User: The target is a ribosomal subunit interface protein from Spirochaetota, possibly just one domain of it: MRVEIKGVHYELTEDTREFLTTKLSKLDFASDMITDLLFTLTKGKGSNDWTAEVTVNFRFGVSAHISERDYNLHEAIEKLIDRLEQKVRKEKDKIQDHHK

The starting nanobody, numbered sequentially along its chain, is: QVQLQESGGGLVQAGGSLRLSCAASGRTSDIKAMAWFRQTPGKEREFVAAILLASNTALYADSVKGRLTISRGNAKNTVSLQMNVLKPDDTAVYYCAALTAENLDRFSYWGQGTQVTVSS

Advisor: All structures and binding outcomes here are computer predictions, not measurements.

User: Would you expect Leu52→Asn with Leu59→Lys, both in CDR2, to loosen the binder's hold?

Advisor: Yes, the predicted hold loosens, so the starting design remains the baseline. Leu52 rests against the target's Glu18, Phe19 and Thr22, and Leu59 against its Thr22 and Lys23. The variant has no reliable pose, but it may suffer from losing hydrophobic cover and bringing a positive charge near Lys23.

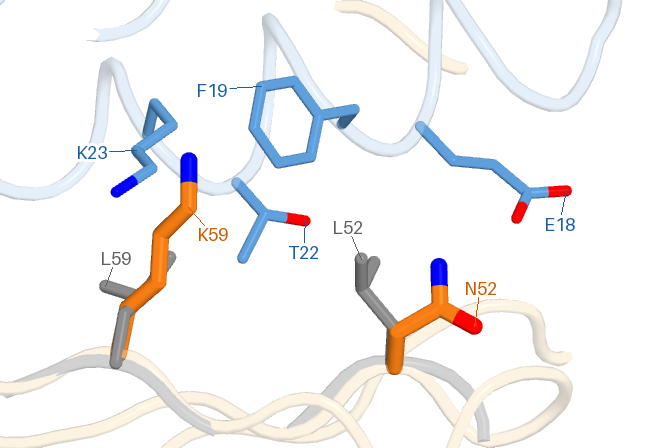
Leu52→Asn and Leu59→Lys are overlaid on the baseline pose by target Glu18, Phe19, Thr22 and Lys23, with old side chains gray, new ones orange and target residues blue. Each close-up shows one of several predicted models, with close polar atoms joined by dashes; the text follows the consensus of the predictions, so the two can differ.

User: How do Ala50→Gln in CDR2 and Leu104→Tyr in CDR3 affect the favourability of binding?

Advisor: Predicted favourability goes down. Ala50 grazes the target's Thr22, while Leu104 packs against its Glu14 and Arg17 and makes a backbone hydrogen bond to Thr21. Either larger side chain might crowd the helix, though the variant cannot be placed with confidence.

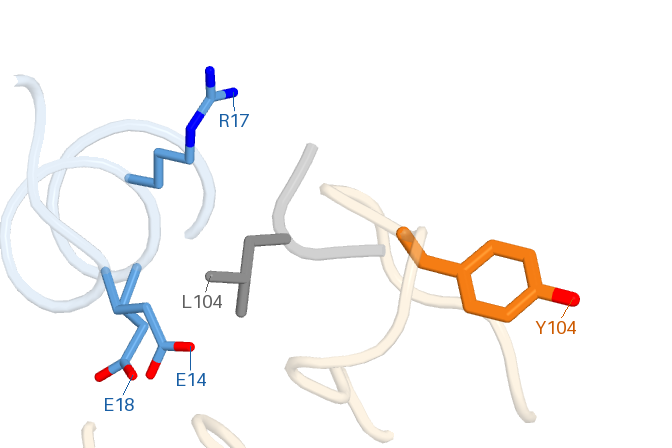
Leu104→Tyr is overlaid on the baseline pose near target Glu14, Arg17 and Glu18.

User: Does Leu52→His with Phe107→Met, in CDR3, tend to improve or spoil binding?

Advisor: It seems to do neither in the predictions, so the baseline stays. His52 hydrogen-bonds to the target's Glu18 but gives up leucine's contacts with Phe19 and Thr22. Met107 brushes only Ser25, where phenylalanine also brushes Thr21 and Thr22. The pose shifts, and the binder's Leu59 leaves Thr22. The new bond may just offset the lost packing.

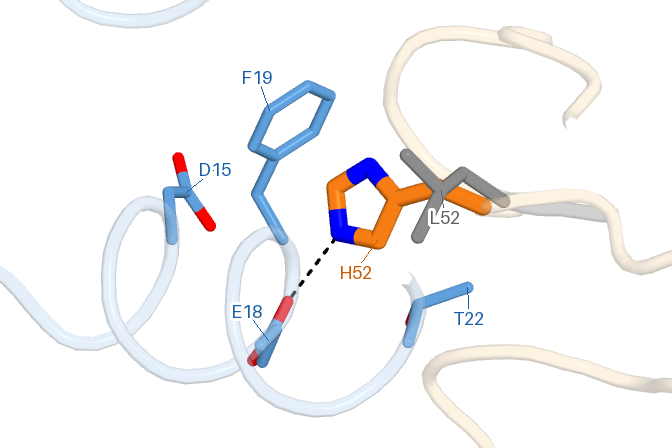
Leu52→His is shown with target Asp15, Glu18, Phe19 and Thr22.

User: Do Leu59→Ile and Asp105→Glu, in CDR3, make the binder less effective?

Advisor: No, it is predicted to be more effective, and this becomes the baseline. Ile59 still packs against the target's Thr22 and Lys23, and Glu105 keeps the salt bridge to its Arg17. With the same partners throughout, the contacts don't explain the gain.

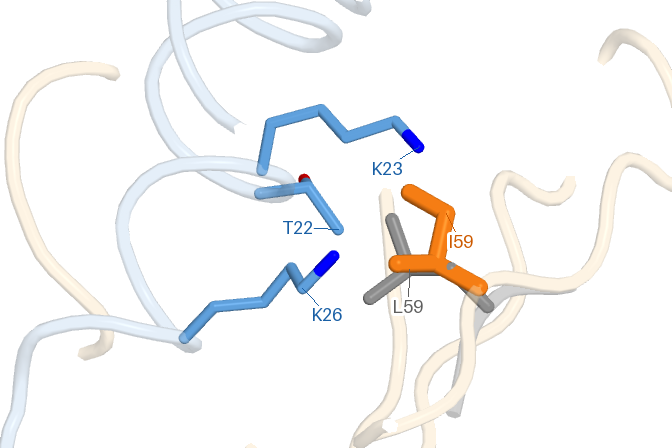
Leu59→Ile is shown with target Thr22, Lys23 and Lys26.

User: Would you expect Leu104→Arg with Arg106→Met, both in CDR3, to loosen the hold?

Advisor: Yes, the modelled hold is far looser. In this baseline Leu104 lies against the target's Glu14, Arg17 and Glu18, while Arg106 only skims Thr21. No dependable pose emerges. Arginine at 104 may fit poorly beside Arg17, despite the nearby acids.

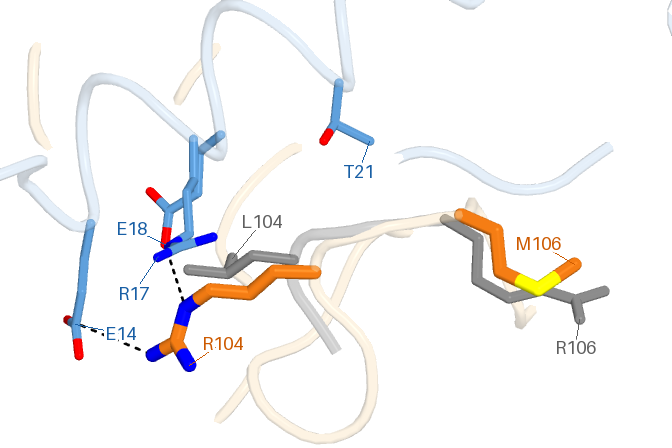
Leu104→Arg and Arg106→Met are shown with target Glu14, Arg17, Glu18 and Thr21.

User: What do Ala54→Lys and Ile59→Glu, both in CDR2, do to favourability?

Advisor: It goes up in the prediction, and both swaps enter the baseline. Ala54 has no lasting contact, whereas Lys54 forms a salt bridge with the target's Asp15. Glu59 gives up isoleucine's packing on Thr22, but lies against the target's Lys23 and Lys26 and forms salt bridges with both.

The binder's Phe107 loses contact with Thr22, and two like-charge pairings disappear: binder Glu44 with target Asp32, and binder Asp62 with target Glu85. Better charge matching probably explains the gain, though neither swap can be credited alone.

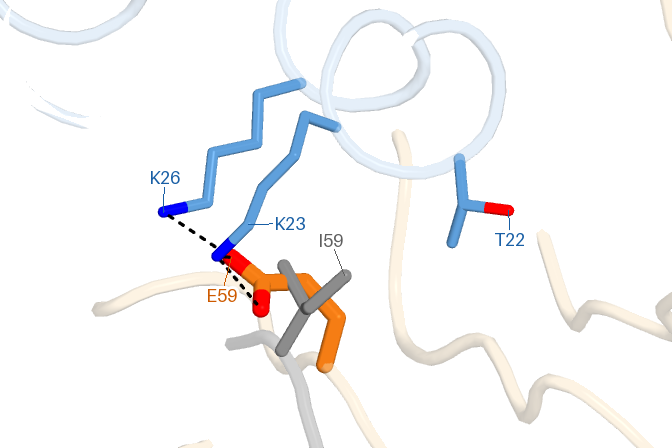
Ile59→Glu is shown with target Thr22, Lys23 and Lys26.

User: Does Lys32→Tyr, in CDR1, with Ala50→Gln improve or spoil binding?

Advisor: It is predicted to spoil it badly, leaving no trustworthy pose. Lys32 lies against the target's Glu18, so tyrosine removes a positive charge beside an acid. Gln50 may also be too large for the space by Thr22.

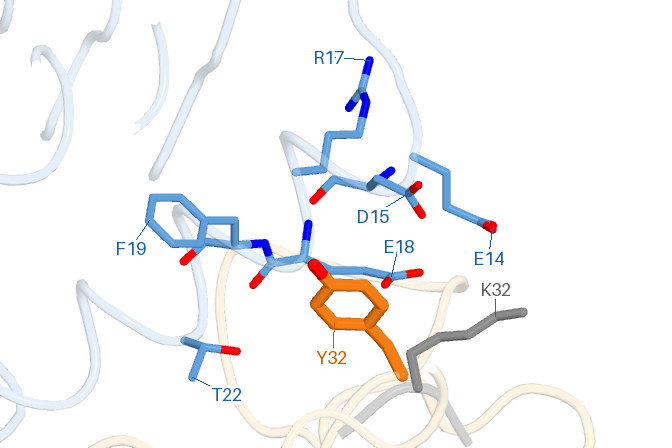
Lys32→Tyr is overlaid on the baseline pose near target Glu14, Asp15, Arg17, Glu18, Phe19 and Thr22.

User: Do Leu52→Val and Leu99→Asn, in CDR3, make the binder less effective?

Advisor: Yes, far less effective, as modelled. Leu52 covers the target's Glu18 and Phe19, and Leu99 its Glu18 and Thr21. Neither replacement keeps a stable contact, and the binder takes a different pose. Valine may be too short, and asparagine too polar, to fill these places.

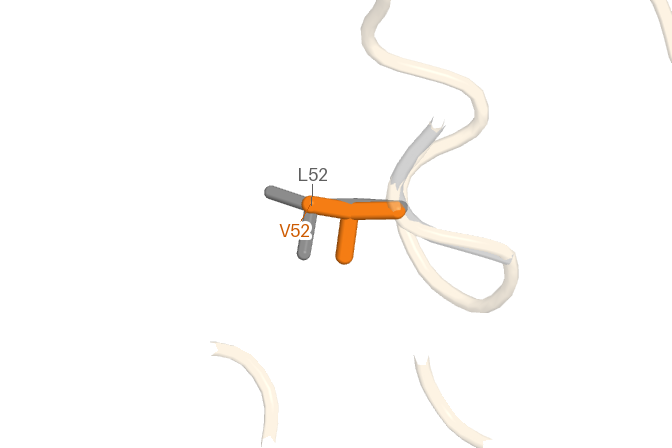
Leu52→Val is shown with the old binder overlaid on the new pose, with no target residue close enough to draw.

User: Would you expect Arg106→Gly with Phe107→Tyr to loosen the hold?

Advisor: No, the predicted hold is about the same, and neither swap is kept. Gly106 skims the target's Thr21 just as arginine does. Tyr107 trades packing on Thr21 for a hydrogen bond to Ser25, and the binder's Ala50 settles against Thr22. The exchange looks roughly even and suggests that position 106 needs no long side chain.

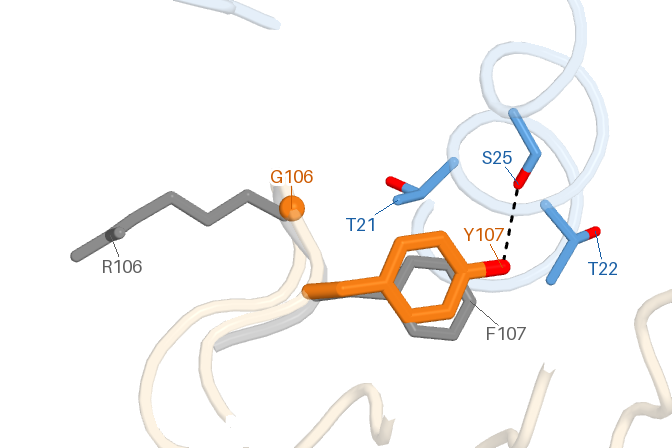
Phe107→Tyr and Arg106→Gly are shown with target Thr21, Thr22 and Ser25.

User: How does favourability respond to Ala101→Leu and Arg106→Met, both in CDR3?

Advisor: Computed favourability drops sharply, and the pose becomes uncertain. Ala101 has no regular partner and Arg106 only grazes the target's Thr21, so the contacts don't explain this. A change in loop shape is one possibility.

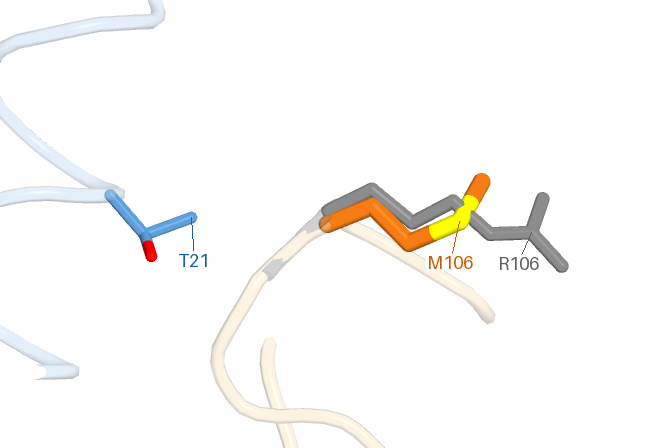
Arg106→Met is shown with target Thr21.

User: Does Lys32→Arg with Leu104→Gly improve or spoil binding?

Advisor: The prediction is that it spoils it severely, with no convincing pose. Arginine keeps the positive charge by the target's Glu18. Glycine, however, removes the side chain that packs against Glu14 and Arg17, and may loosen the backbone that bonds to Thr21, making it the likelier cause.

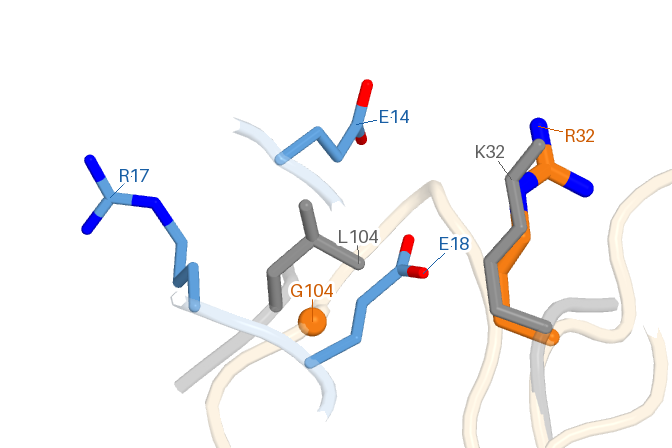
Leu104→Gly and Lys32→Arg are shown with target Glu14, Arg17 and Glu18.

User: Do Leu104→Ile and Arg106→Lys make the binder less effective?

Advisor: Yes, it is predicted to be much less effective. Yet Ile104 keeps leucine's contacts with the target's Glu14, Arg17 and Thr21, and Lys106 still grazes Thr21. The only loss is the framework's Phe37 packing against target Ser25, which hardly explains so large a drop.

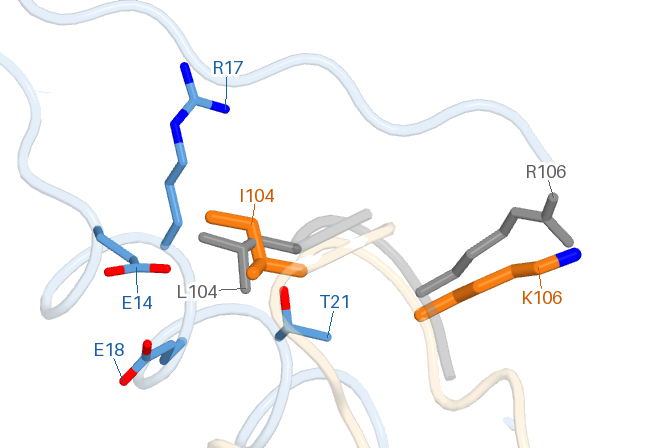
Leu104→Ile and Arg106→Lys are shown with target Glu14, Arg17, Glu18 and Thr21.

User: Would you expect Arg106→Lys with Phe107→Gln to loosen the hold?

Advisor: Yes, the computed hold loosens greatly, and no pose is reliable. The swap at 106 conserves charge at a marginal contact, whereas Gln107 removes the ring lying against the target's Thr21. Since variants with methionine or tyrosine there hold level, glutamine may be too polar.

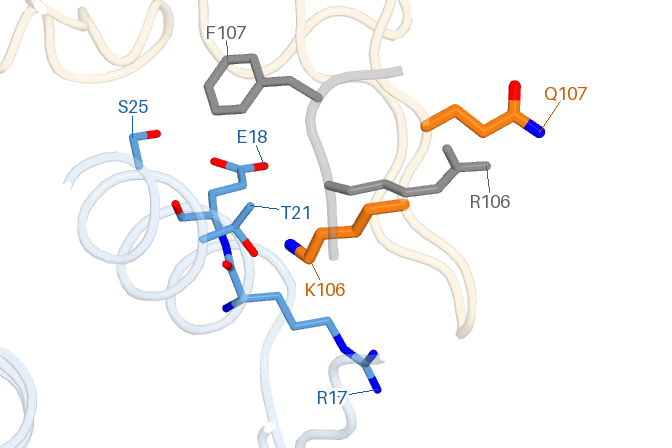
Arg106→Lys and Phe107→Gln are overlaid on the baseline pose near target Arg17, Glu18, Thr21 and Ser25.

User: How is favourability affected by Lys32→Arg with Arg106→Lys?

Advisor: Predicted favourability goes up, giving a new baseline. Arg32 keeps lysine's packing against the target's Glu18 and adds a salt bridge, while Lys106 still just brushes Thr21. Arginine's longer reach and broad charged tip plausibly help, although the swaps come together. Their tolerance here also points to Gly104, Ile104 and Gln107 as the trouble in the earlier pairings.

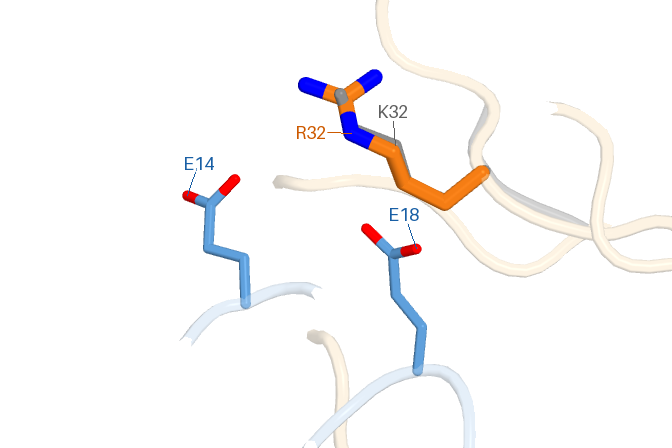
Lys32→Arg is shown with target Glu14 and Glu18.

User: Does Arg32→Pro with Phe107→Leu improve or spoil binding?

Advisor: It spoils it badly in the prediction, and the binder finds no clear pose. Proline cannot make the salt bridge to the target's Glu18 and may distort CDR1. Leucine also offers less surface than phenylalanine to Thr21.

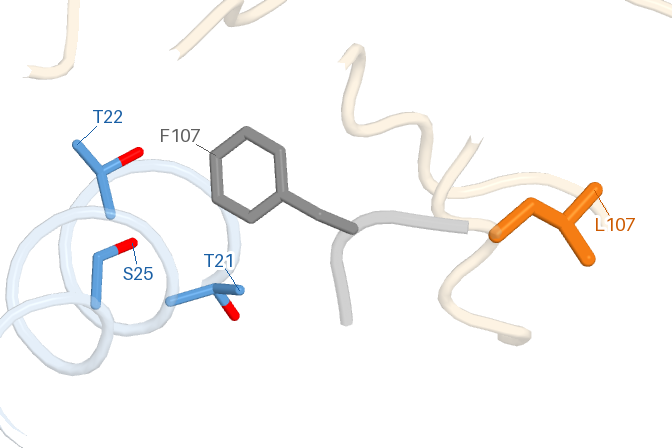
Phe107→Leu is overlaid on the baseline pose near target Thr21, Thr22 and Ser25.

User: Do Leu52→Tyr and Glu59→Gln make the binder less effective?

Advisor: Yes, predicted binding is far weaker, with no dependable pose. Glutamine lacks the charge that pairs Glu59 with the target's Lys23 and Lys26. Earlier baselines dock with uncharged residues at 59, however, so tyrosine's bulk against Glu18 and Phe19 may matter too.

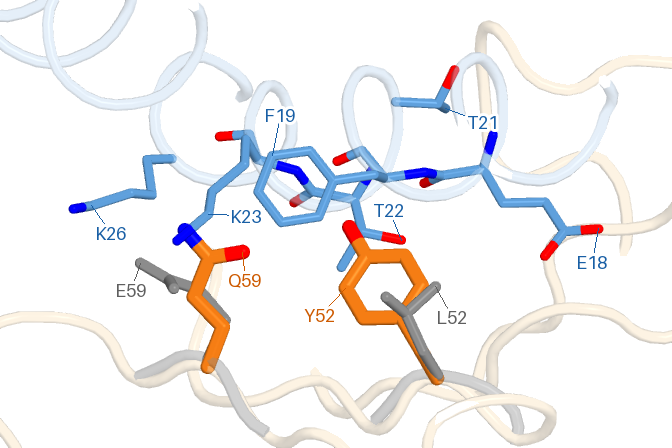
Glu59→Gln and Leu52→Tyr are overlaid on the baseline pose near target Glu18, Phe19, Thr21, Thr22, Lys23 and Lys26.

User: Would you expect Ala50→Asp with Leu99→Tyr to loosen the hold?

Advisor: Yes, the modelled hold is much looser, and the pose is unresolved. Aspartate may bury an unpaired charge by the target's Thr22, and tyrosine may overfill the space where Leu99 meets Glu18 and Thr21.

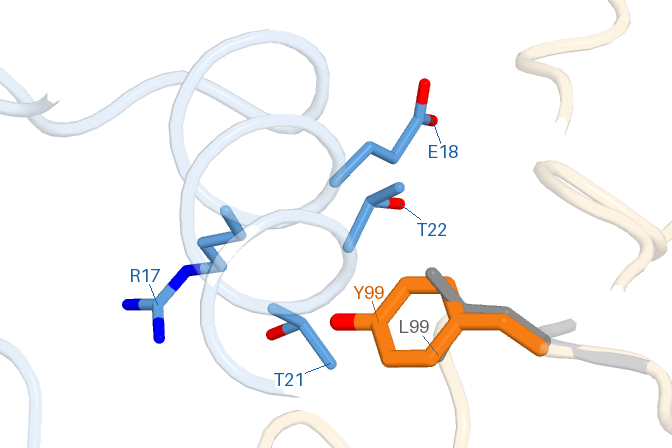
Leu99→Tyr is overlaid on the baseline pose near target Arg17, Glu18, Thr21 and Thr22.

User: Which design is best overall?

Advisor: The one carrying Lys32→Arg, Ala54→Lys, Leu59→Glu, Asp105→Glu and Arg106→Lys. It is predicted to bind far better than the start, with moderate confidence in its interface.

Its sequence is: QVQLQESGGGLVQAGGSLRLSCAASGRTSDIRAMAWFRQTPGKEREFVAAILLKSNTAEYADSVKGRLTISRGNAKNTVSLQMNVLKPDDTAVYYCAALTAENLEKFSYWGQGTQVTVSS

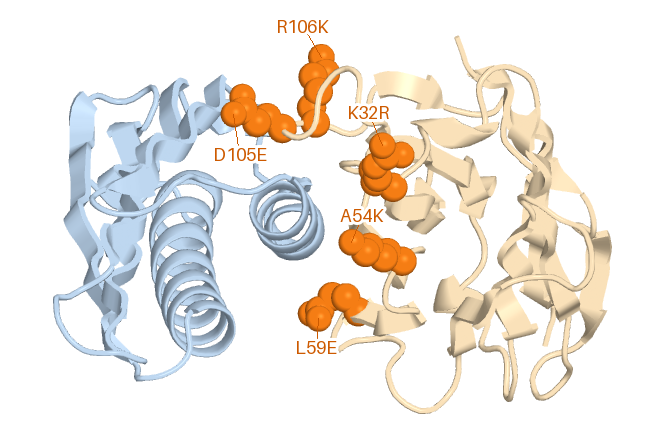
The final complex is shown with the target pale blue, the binder pale orange and side chains that differ from the start as orange spheres.

User: What does this target want from a binder?

Advisor: The predictions favor matched charges around a snug hydrophobic centre, mainly along the target's helix from Glu14 to Asp28. The binder's positive Arg32 and Lys54 meet the target's Glu18 and Asp15. Its negative Glu105 meets Arg17, and Glu59 meets Lys23 and Lys26.

Between them, the binder's Leu52, Leu99, Leu104 and Phe107 cover the target's Glu14, Arg17, Glu18, Phe19 and Thr21. The framework, never varied here, adds Phe37 and Phe47 around target Ser25, and salt bridges from Arg45 to target Asp28 and from Glu44 to target Lys92.

Because every swap comes paired, lessons about single positions are inferences. The predictions favor keeping leucine at 99 and 104, where even the variant with Ile104 fares badly, and alanine at 50. Histidine at 52, methionine or tyrosine at 107, and glycine or lysine at 106 appear tolerable. They argue against shrinking or overfilling the central contacts, removing the positive charge at 32, or placing a lysine opposite the target's own lysines.